# Designing an antibody Fv against a Metanogen output domain-containing protein

The target is a Metanogen output domain-containing protein from Thermoprotei.

Target sequence, possibly a single domain: MDNCELRLNFLRAVYSEICGIGVLTEGVVYQASQAVGRIFAENIGQTPALEAIKTALKKIGLEDFNVQRGEHEDFIVEIGASQCLICSFKEKPLPDFCPIPGFLCSILEKATGKIVFPLRWENRRFVVHENAKCRIKIRVYQSRSKG

Starting Fv, with VH and VL each numbered sequentially: VH: EVQLQESGPSLVKPSQTLSLTCSVTGDSVTSNGWSWIRKFPGNKLEYMGYIDLEGDAYYHPSLKSRISITRDTSKNQHYLQLSSVTTEDTATYYCANFQLEYWGEGTLVTVSA VL: DIVLTQSPATLSVTPGDSVSLSCRASQSVYGNLHWYQQKSHESPRLLIKYGTERASGIPSRFSGSGSGTDFTLSINSVETEDFGMYFCQQRGMPPLTFGGGTKLEIK

Predicted complex (target, then binder):
């Protein structure tokens, strides 16, 4: 295990313990991750929304992901769990609170100029884990009076 | 720097349509979303709606039947139309960017017979 | 509609006092809550964006905190130029809404 992986595992363990203490909520993690996403959005610059998401995910070191459009022009993002910074940590149960939704919502807000928000799955979280993948759904608010 | 200026009538009769123009300088009207806000007597602010980067508009539900927000990219302007006005529409009207970082000076519109 | 409830409605203080203004949302706006100042005869001025970030050119005596539904604007050592109205505004869920405002006035 190289020094980079050792440092990452230390930070993952600290993050997991902070979640267990109860000082973090899904909302707090989302808000902090939005701030990070705004920084990355400025560095990416003007780019189409789908490309912006893909570029942002690559910039945080993810390569195993799929981004597609769903119903109501939602963005559906799937990430291979083995590459997720949080989900790849195997020494503790997976943390409840993922930073990726807030990060991506800020990327999309910049790219579309619209209100965006994450949708909750049946587990009442912004992220669901299925078939070794993390899945996130983001809704872009439809601004048309009838749309 | 981005500057916004409202223009239009200061007095409108009941049942008429209020029409206001927002002129944008220092940015393209297609580079951002643009908002209309009004402040009633008594310091109550109401977000009326906006037009997004693609020209699609969003309206406050209470105004949806009477409001239209449009833009003209060649003049770098965006517009508010509010139909069937009453004295309750008397307010100071502001235009702003979507993020509400840049505001016009505001224009008082009085609705009276 | 998300209702933003600001308290107190009026806050009377002496210059040099430190104050906190509350904004509570009827449901989560997460971090999409913004604070504005409006002095007499002026347009609203953005102070704090996204709950905690000072806007460009805003003095460090202004700070924001909170997440979800409960947000606070703090002014450390109020100056005479700070008197006026303060509004919170949310963009987390349509329709976009403002709070009813807090009037900061000289005691």
């Amino acid at each position: 295990m190289d020094n980079c992986e050792l440092r990452l595992n230390f930070l993952r363990a600290v993050y997991s313990e902070i979640c267990g203490i109860g000082v973090l909520t899904e909302g707090v993690v989302y808000q902090a991750s939005q701030a990070v996403g705004r920084i990355f959005a400025e560095n990416i610059g003007q780019t189409p929304a789908l490309e912006a998401i893909k570029t942002a995910l690559k910039k945080i070191g993810l390569e195993d992901f799929n981004v597609q459009r769903g119903e109501h022009e939602d963005f559906i993002v799937e990430i291979g769990a083995s590459q997720c910074l949080i989900c790849s940590f195997k020494e503790k149960p997976l943390p409840d609170f993922c930073p990726i939704p807030g990060f991506l919502c800020s990327i999309l807000e910049k790219a579309t100029g619209k209100i965006v928000f994450p949708l909750r799955w049946e587990n009442r979280r912004f992220v669901v884990h299925e078939n070794a993948k993390c899945r996130i759904k983001i809704r872009v608010y439809q601004s048309r009076s009838k749309g | 720097e981005v500057q916004l200026q409202e223009s239009g009538p200061s007095l409108v009769k009941p049942s008429q349509t209020l029409s206001l123009t927002c002129s944008v300088t220092g940015d393209s009207v297609t580079s951002n979303g643009w908002s209309w806000i009004r402040k009633f007597p008594g310091n109550k602010l109401e977000y009326m709606g906006y037009i997004d980067l693609e020209g699609d508009a969003y309206y406050h539900p209470s105004l949806k039947s009477r409001i239209s927000i449009t833009r003209d990219t060649s003049k770098n302007q965006h517009y508010l139309q509010l139909s069937s006005v009453t004295t309750e529409d008397t307010a100071t009207y502001y235009c702003a960017n979507f993020q509400l970082e840049y505001w016009g000076e505001g224009t008082l519109v009085t609705v009276s017979a | 509609d998300i209702v933003l409830t600001q308290s107190p409605a009026t806050l009377s203080v002496t210059p040099g006092d430190s104050v906190s203004l509350s904004c509570r949302a009827s449901q989560s706006v997460y971090g999409n809550l913004h604070w504005y100042q409006q002095k007499s005869h002026e347009s609203p001025r953005l102070l704090i964006k996204y709950g905690t970030e000072r806007a460009s050119g805003i003095p460090s005596r202004f700070s924001g905190s909170g997440s979800g539904t409960d947000f606070t604007l703090s002014i450390n050592s109020v100056e005479t130029e700070d008197f006026g109205m303060y509004f919170c505004q949310q963009r987390g869920m349509p329709p976009l809404t403002f709070g009813g405002g807090t009037k900061l006035e000289i005691k």

All structures and effects on binding described here are computed, and none has been tested by experiment.

## The VL loops and their neighbors

Trial 1 changes VL Y to R at position 50 and VL R to K at position 91. VL Y50 lies against target R38 and makes a backbone hydrogen bond to target Q31, while VL R91 only grazes target I115. The variant ranks far worse than the starting design, the first parent sequence. No reliable bound structure emerges, but an arginine beside target R38 may bring like charges together.

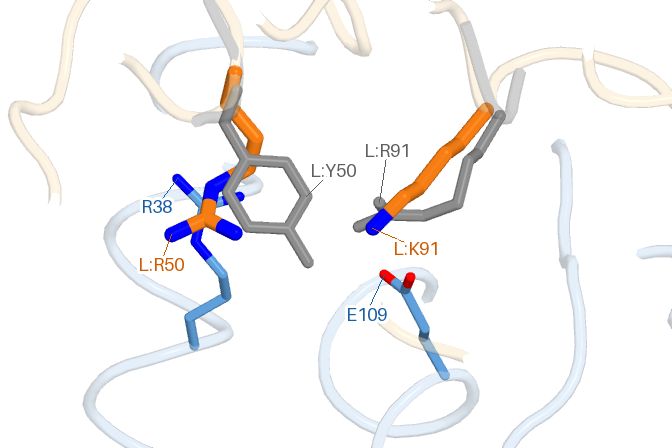
VL Y to R at position 50 and R to K at position 91, overlaid on the parent pose near target R38 and E109, with old side chains gray, new ones orange and target residues blue. In every panel, a dashed line is a polar contact in that particular model; the text goes by what most predictions agree on, which may be fewer bonds.

Trial 2 combines VH D to H at position 56, VL G to A at position 31 and VL R to Y at position 91. VH D56 forms a salt bridge with target R144, VL G31 brushes target Q31 and Q34, and VL R91 brushes target I115. The result is a poorer predicted binder, with uncertain contacts. Giving up the salt bridge is one possible cause.

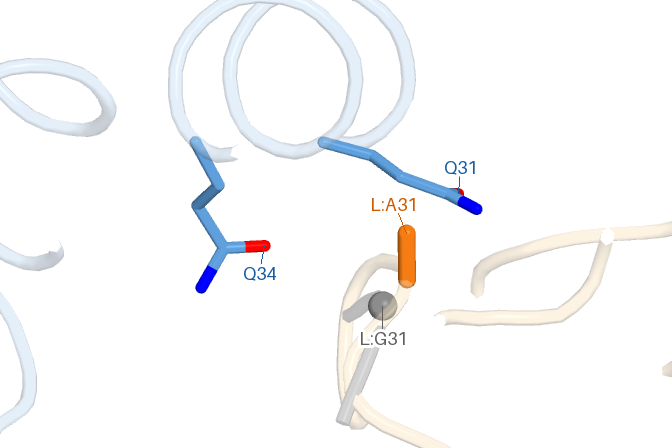
VL G to A at position 31, overlaid on the parent pose near target Q31 and Q34.

Trial 3 changes VL Y to E at position 50 and VL R to Q at position 91, replacing the residues beside target R38 and I115. Binding is predicted to be much weaker, and the variant cannot be placed reliably. Both charges have now fared badly at VL position 50, suggesting that the ring matters, although VL R91 is replaced each time too.

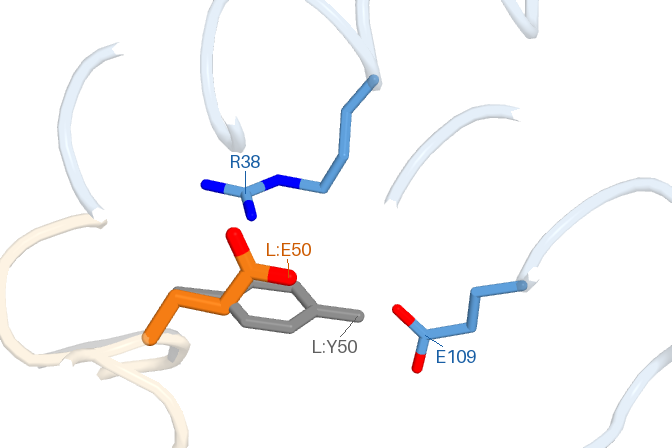
VL Y to E at position 50, overlaid on the parent pose near target R38 and E109.

Trial 4 makes three VL changes: G to L at position 31, T to Y at position 52 and P to L at position 94. The glycine and threonine lightly touch target Q31, and the proline rests on target I115 and Y141. This variant ranks far worse. Its contacts are unresolved, but every replacement is larger, so crowding is plausible.

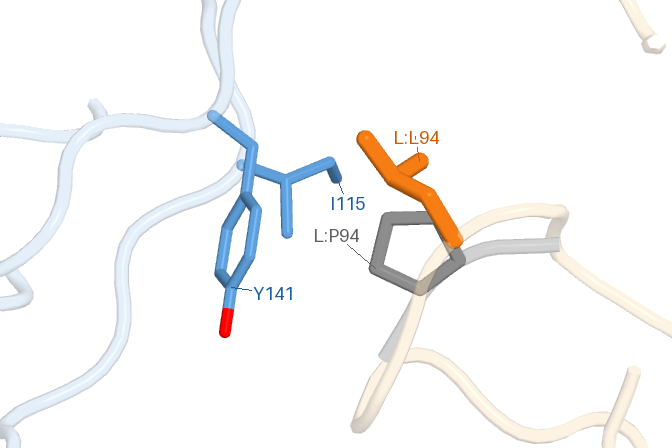
VL P to L at position 94, with target I115 and Y141.

## CDR-H2, CDR-H3 and the VL contacts

Trial 5 changes VH L to F at position 53, VH Q to Y at position 99 and VL G to N at position 92. VH L53 touches target G113, VH Q99 has no consistent partner, and VL G92 skims target I115 and F117. The variant ranks far better and becomes the parent sequence.

VH F53 now spreads across target Q46, A111, T112 and G113, and VH Y99 meets target E109, while VL N92 remains marginal. Elsewhere, VH F98 reaches target E109, VL N32 hydrogen bonds to target Q34, and VH A57 gains a backbone hydrogen bond to target S143, though VL Y50 loses its bond to target Q31. The new rings probably help by covering more surface, but the three contributions cannot be separated.

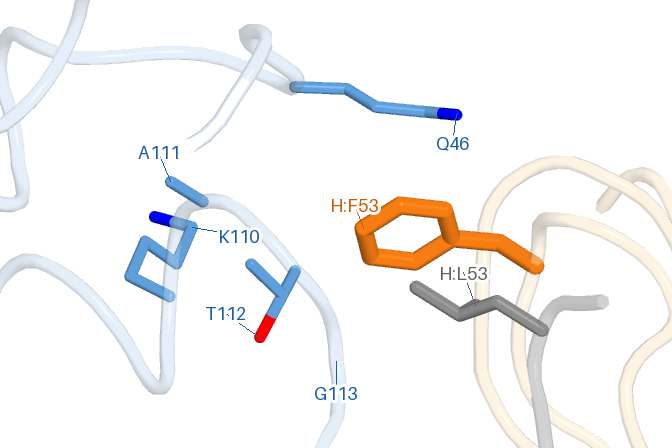
VH L to F at position 53, with target Q46 and K110 through G113.

Trial 6 pairs VH F to Y at position 53 with VL Y to L at position 50. The phenylalanine covers the patch around target T112, and the tyrosine lies on target R38. A much weaker binder is expected, with no dependable model of the complex. The added hydroxyl may fit the patch poorly, or leucine may lack the flat face that suits an arginine.

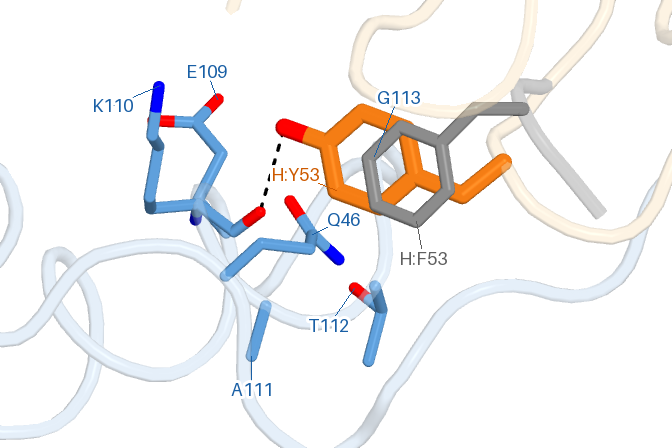
VH F to Y at position 53, with target Q46 and E109 through G113.

Trial 7 changes VH D to S at position 52, VL N to H at position 32 and VL P to I at position 94. The old residues respectively form a salt bridge with target K114, hydrogen bond to target Q34, and nestle against target I115, F117 and Y141. The variant ranks far worse. Its placement is uncertain, and disturbing any of these sites could explain the loss.

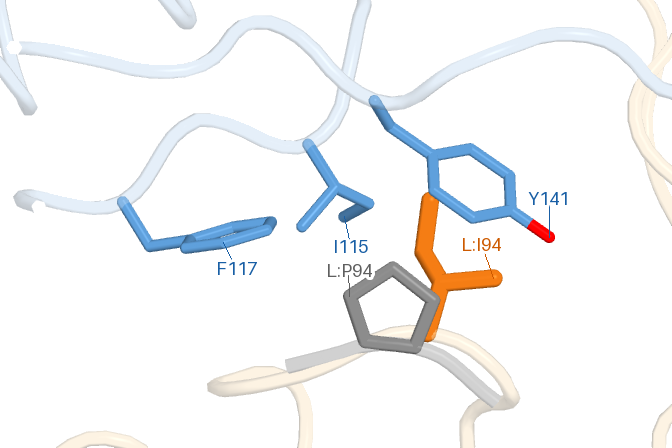
VL P to I at position 94, overlaid on the parent pose near target I115, F117 and Y141.

Trial 8 makes one change, VL Y to L at position 30. This tyrosine sits against target G27 and the target's own Y30, and hydrogen bonds to target R120. The variant is predicted to bind much more weakly. Although its contacts are unresolved, the loss belongs to this position. Leucine keeps hydrophobic character, so the ring, the hydroxyl or both are probably needed.

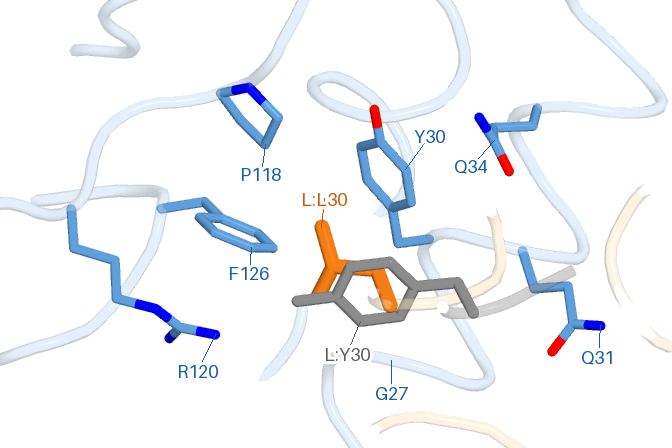
VL Y to L at position 30, among target residues including G27, Y30, R120 and F126.

Trial 9 changes VH Y to F at position 99 and VL G to S at position 31. The tyrosine contacts target E109, and the glycine just reaches target Q31. This is a far poorer predicted binder, without a trustworthy bound structure. The hydroxyl may suit the polar surroundings of target E109, or VL position 31 may have little room for a side chain.

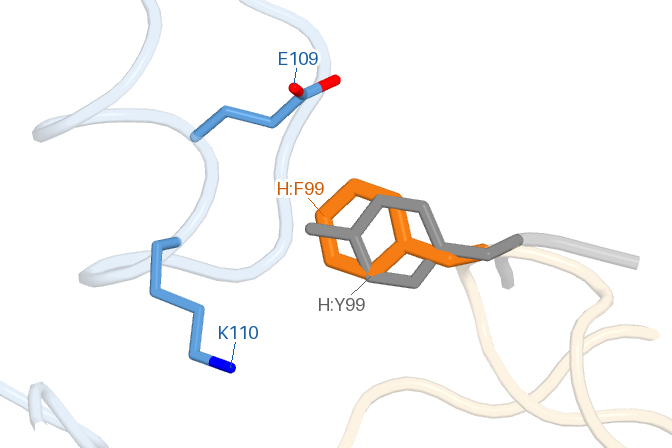
VH Y to F at position 99, with target E109 and K110.

## CDR-H1, CDR-L1 and CDR-L3

Trial 10 changes VH T to S at position 30 and VH G to A at position 33. The threonine grazes target Q46, and the glycine makes no lasting contact. The variant ranks better, and both changes enter the parent sequence.

VH S30 makes a backbone hydrogen bond to target Q46, and VH A33 settles against target G113. VH Y50 and F98 also gain contact with target K114, and VH F98 with target G113. Because glycine has no side chain, alanine's methyl group may fill space beside target G113, though either change could account for the gain.

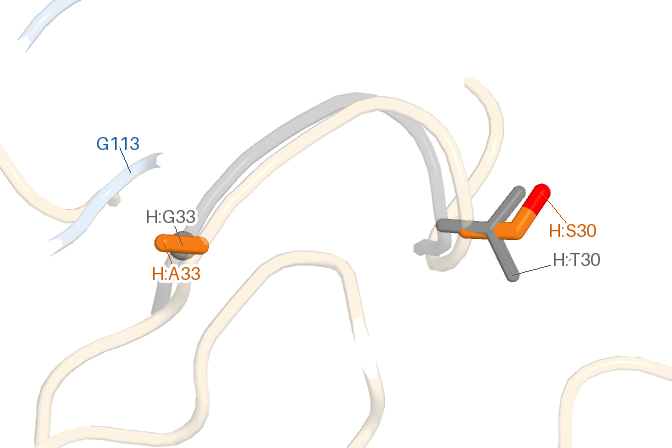
VH T to S at position 30 and G to A at position 33, with target G113.

Trial 11 alters VL with Y to K at position 30, G to P at position 31 and P to N at position 94. The tyrosine bonds to target R120, the glycine brushes target Q31, and the proline meets the hydrophobic patch around target F117. Predicted binding is far weaker, and no clear pose emerges. Lysine could repel target R120, proline could strain the loop, and asparagine may be too polar for the patch.

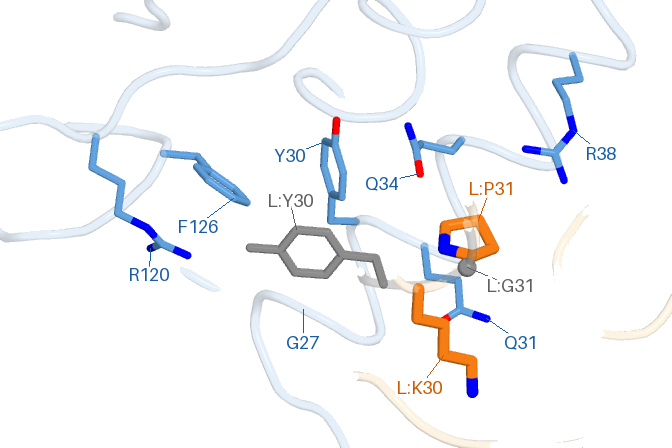
VL Y to K at position 30 and G to P at position 31, overlaid on the parent pose near target residues including Y30, Q31 and R120.

## VH contacts with target E109 and K114

Trial 12 changes VH Y to R at position 99, where the tyrosine lies against target E109. The variant ranks worse. Arginine keeps that contact and adds a salt bridge, while VH S30 loses its bond to target Q46. A salt bridge must repay the cost of shedding water and ordering a flexible side chain, and here it seems worth less than the tyrosine.

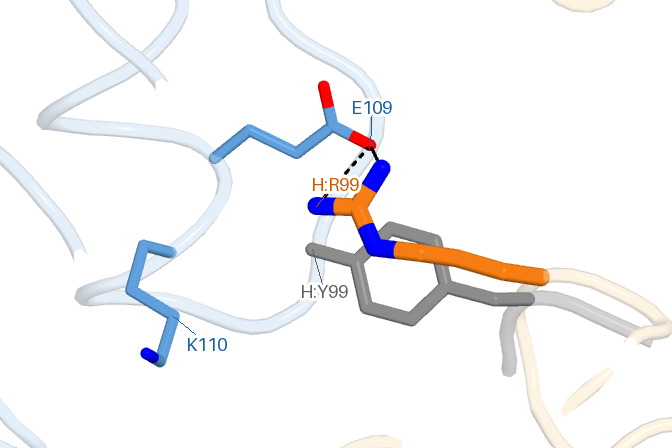
VH Y to R at position 99, with target E109 and K110.

Trial 13 changes VH D to E at position 52, replacing a salt bridge partner of target K114. The variant is expected to be a much weaker binder. Glutamate still touches the lysine, but the salt bridge disappears, as does the bond from VH S30 to target Q46. Since the charge is unchanged, the extra methylene group probably carries the carboxylate out of position.

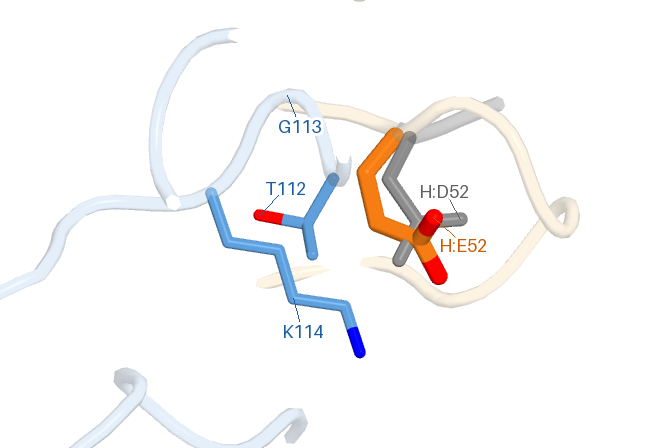
VH D to E at position 52, with target T112, G113 and K114.

## The aromatic residues of VH and VL

Trial 14 changes VL Y to W at position 30 and VL P to T at position 94. The tyrosine contacts target G27, Y30 and R120, and the proline contacts target I115, F117 and Y141. The pair ranks far worse. No reliable structure shows why, but tryptophan is bulkier and lacks the hydroxyl, while threonine gives up proline's rigid, nonpolar ring.

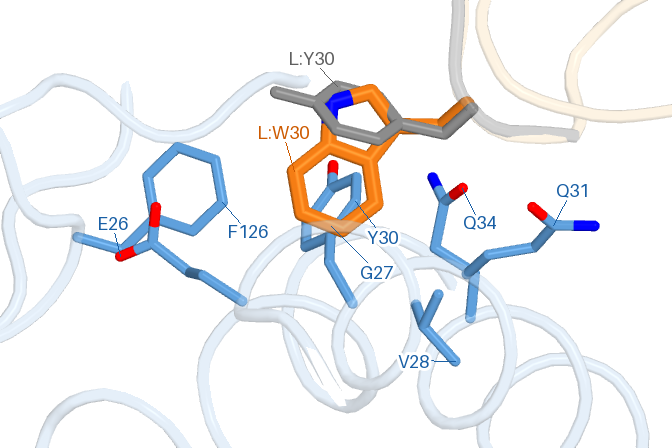
VL Y to W at position 30, overlaid on the parent pose near target residues including G27, Y30 and F126.

Trial 15 changes VH F to L at position 53, restoring the starting residue, and VL G to A at position 51. The phenylalanine spans target Q46 and A111 through G113, while the glycine has no stable contact. A poorer predicted binder results.

VH L53 reaches only target T112, and VL A51 finds no partner. VL S67 gains a hydrogen bond to target Q31, but VH S30 loses its bond to target Q46 and VL P94 its contact with target F117. Reduced coverage at VH position 53 is a likely cause, though an indirect effect of the alanine remains possible.

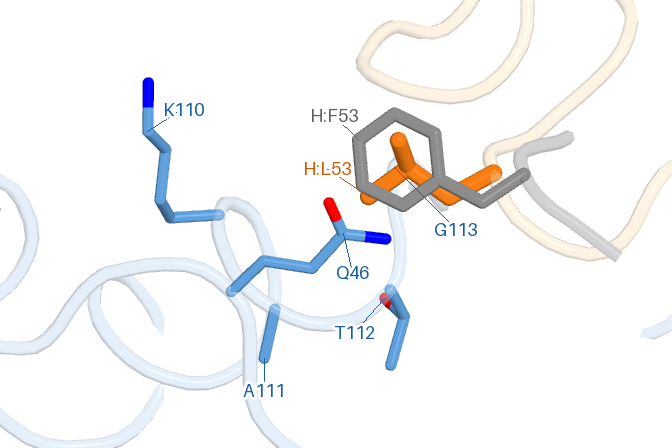
VH F to L at position 53, with target Q46 and K110 through G113.

Trial 16 combines VH S to T at position 31 with VH F to Y at position 98. The serine makes a backbone hydrogen bond to target Q46, and the phenylalanine sits among target E109, G113, K114 and I115. The variant is predicted to bind far more weakly, and its pose is uncertain. A hydroxyl may be hard to accommodate among so many neighbors, or threonine's branch may disturb CDR-H1.

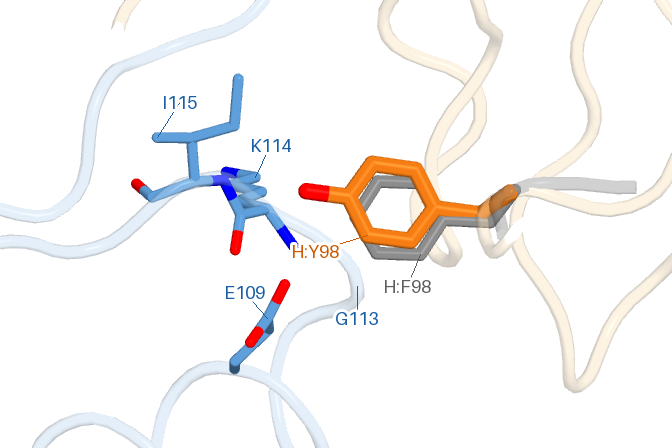
VH F to Y at position 98, with target E109, G113, K114 and I115.

Trial 17 changes VH Y to G at position 50. This tyrosine presses against target K114 and I115 and hydrogen bonds to the backbone of the latter. The variant ranks better and becomes the parent sequence. VH G50 makes no consistent target contact, and VH S30 loses its bond to target Q46, so the contacts do not explain the gain. Relief of crowding is one possibility.

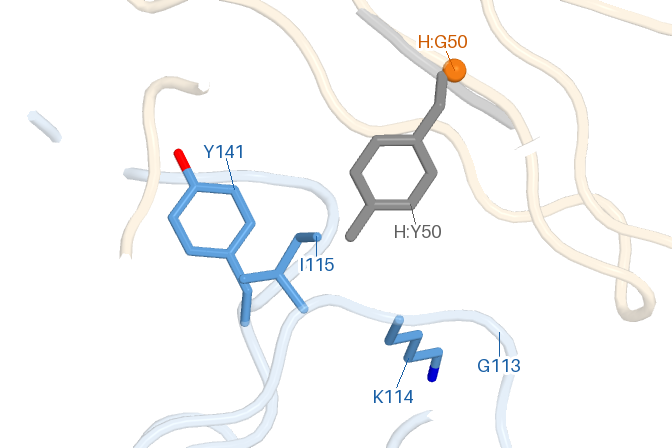
VH Y to G at position 50, with target G113, K114, I115 and Y141.

## The whole interface

The best design is that of trial 17, which ranks far better than the start. It carries VH S30, A33, G50, F53 and Y99, together with VL N92.

Final Fv: VH: EVQLQESGPSLVKPSQTLSLTCSVTGDSVSSNAWSWIRKFPGNKLEYMGGIDFEGDAYYHPSLKSRISITRDTSKNQHYLQLSSVTTEDTATYYCANFYLEYWGEGTLVTVSA VL: DIVLTQSPATLSVTPGDSVSLSCRASQSVYGNLHWYQQKSHESPRLLIKYGTERASGIPSRFSGSGSGTDFTLSINSVETEDFGMYFCQQRNMPPLTFGGGTKLEIK

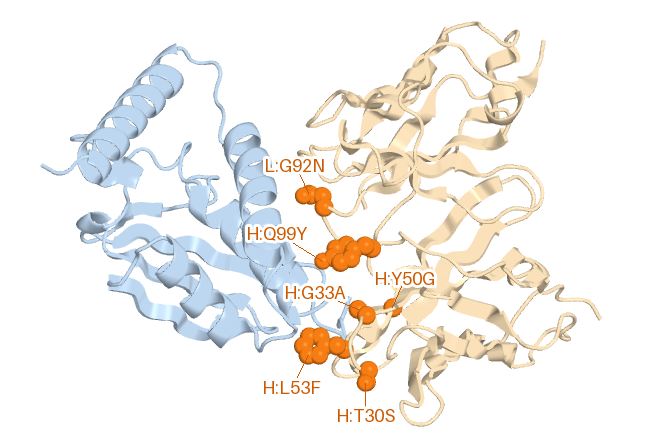
The final complex, with the target pale blue, the binder pale orange and side chains that differ from the start as orange spheres.

The predictions favor a VH that closely covers target E109 through I115. VH F53, F98 and Y99 supply aromatic surface, and the small VH A33 fits against target G113. The acidic VH D52 and E54 pair with target K114, with the shorter aspartate preferred at position 52. At VH position 50, glycine is favored over tyrosine despite the contacts it gives up.

In VL, the favored design keeps Y30 for its packing and its hydrogen bond to target R120, and N32 as a polar partner for target Q34. VL Y50 and E53 offer target R38 a ring and a negative charge, while the nonpolar VL M93, P94 and L96 together cover target I115, F117 and Y141.

Single changes argue against leucine at VL position 30, glutamate at VH position 52 and arginine at VH position 99. Combined changes suggest, less firmly, keeping VL G31, Y50, R91 and P94, and avoiding added hydroxyls on VH F53 and F98. On this surface, the predictions favor side chains of fitting shape and reach over complementary charge alone.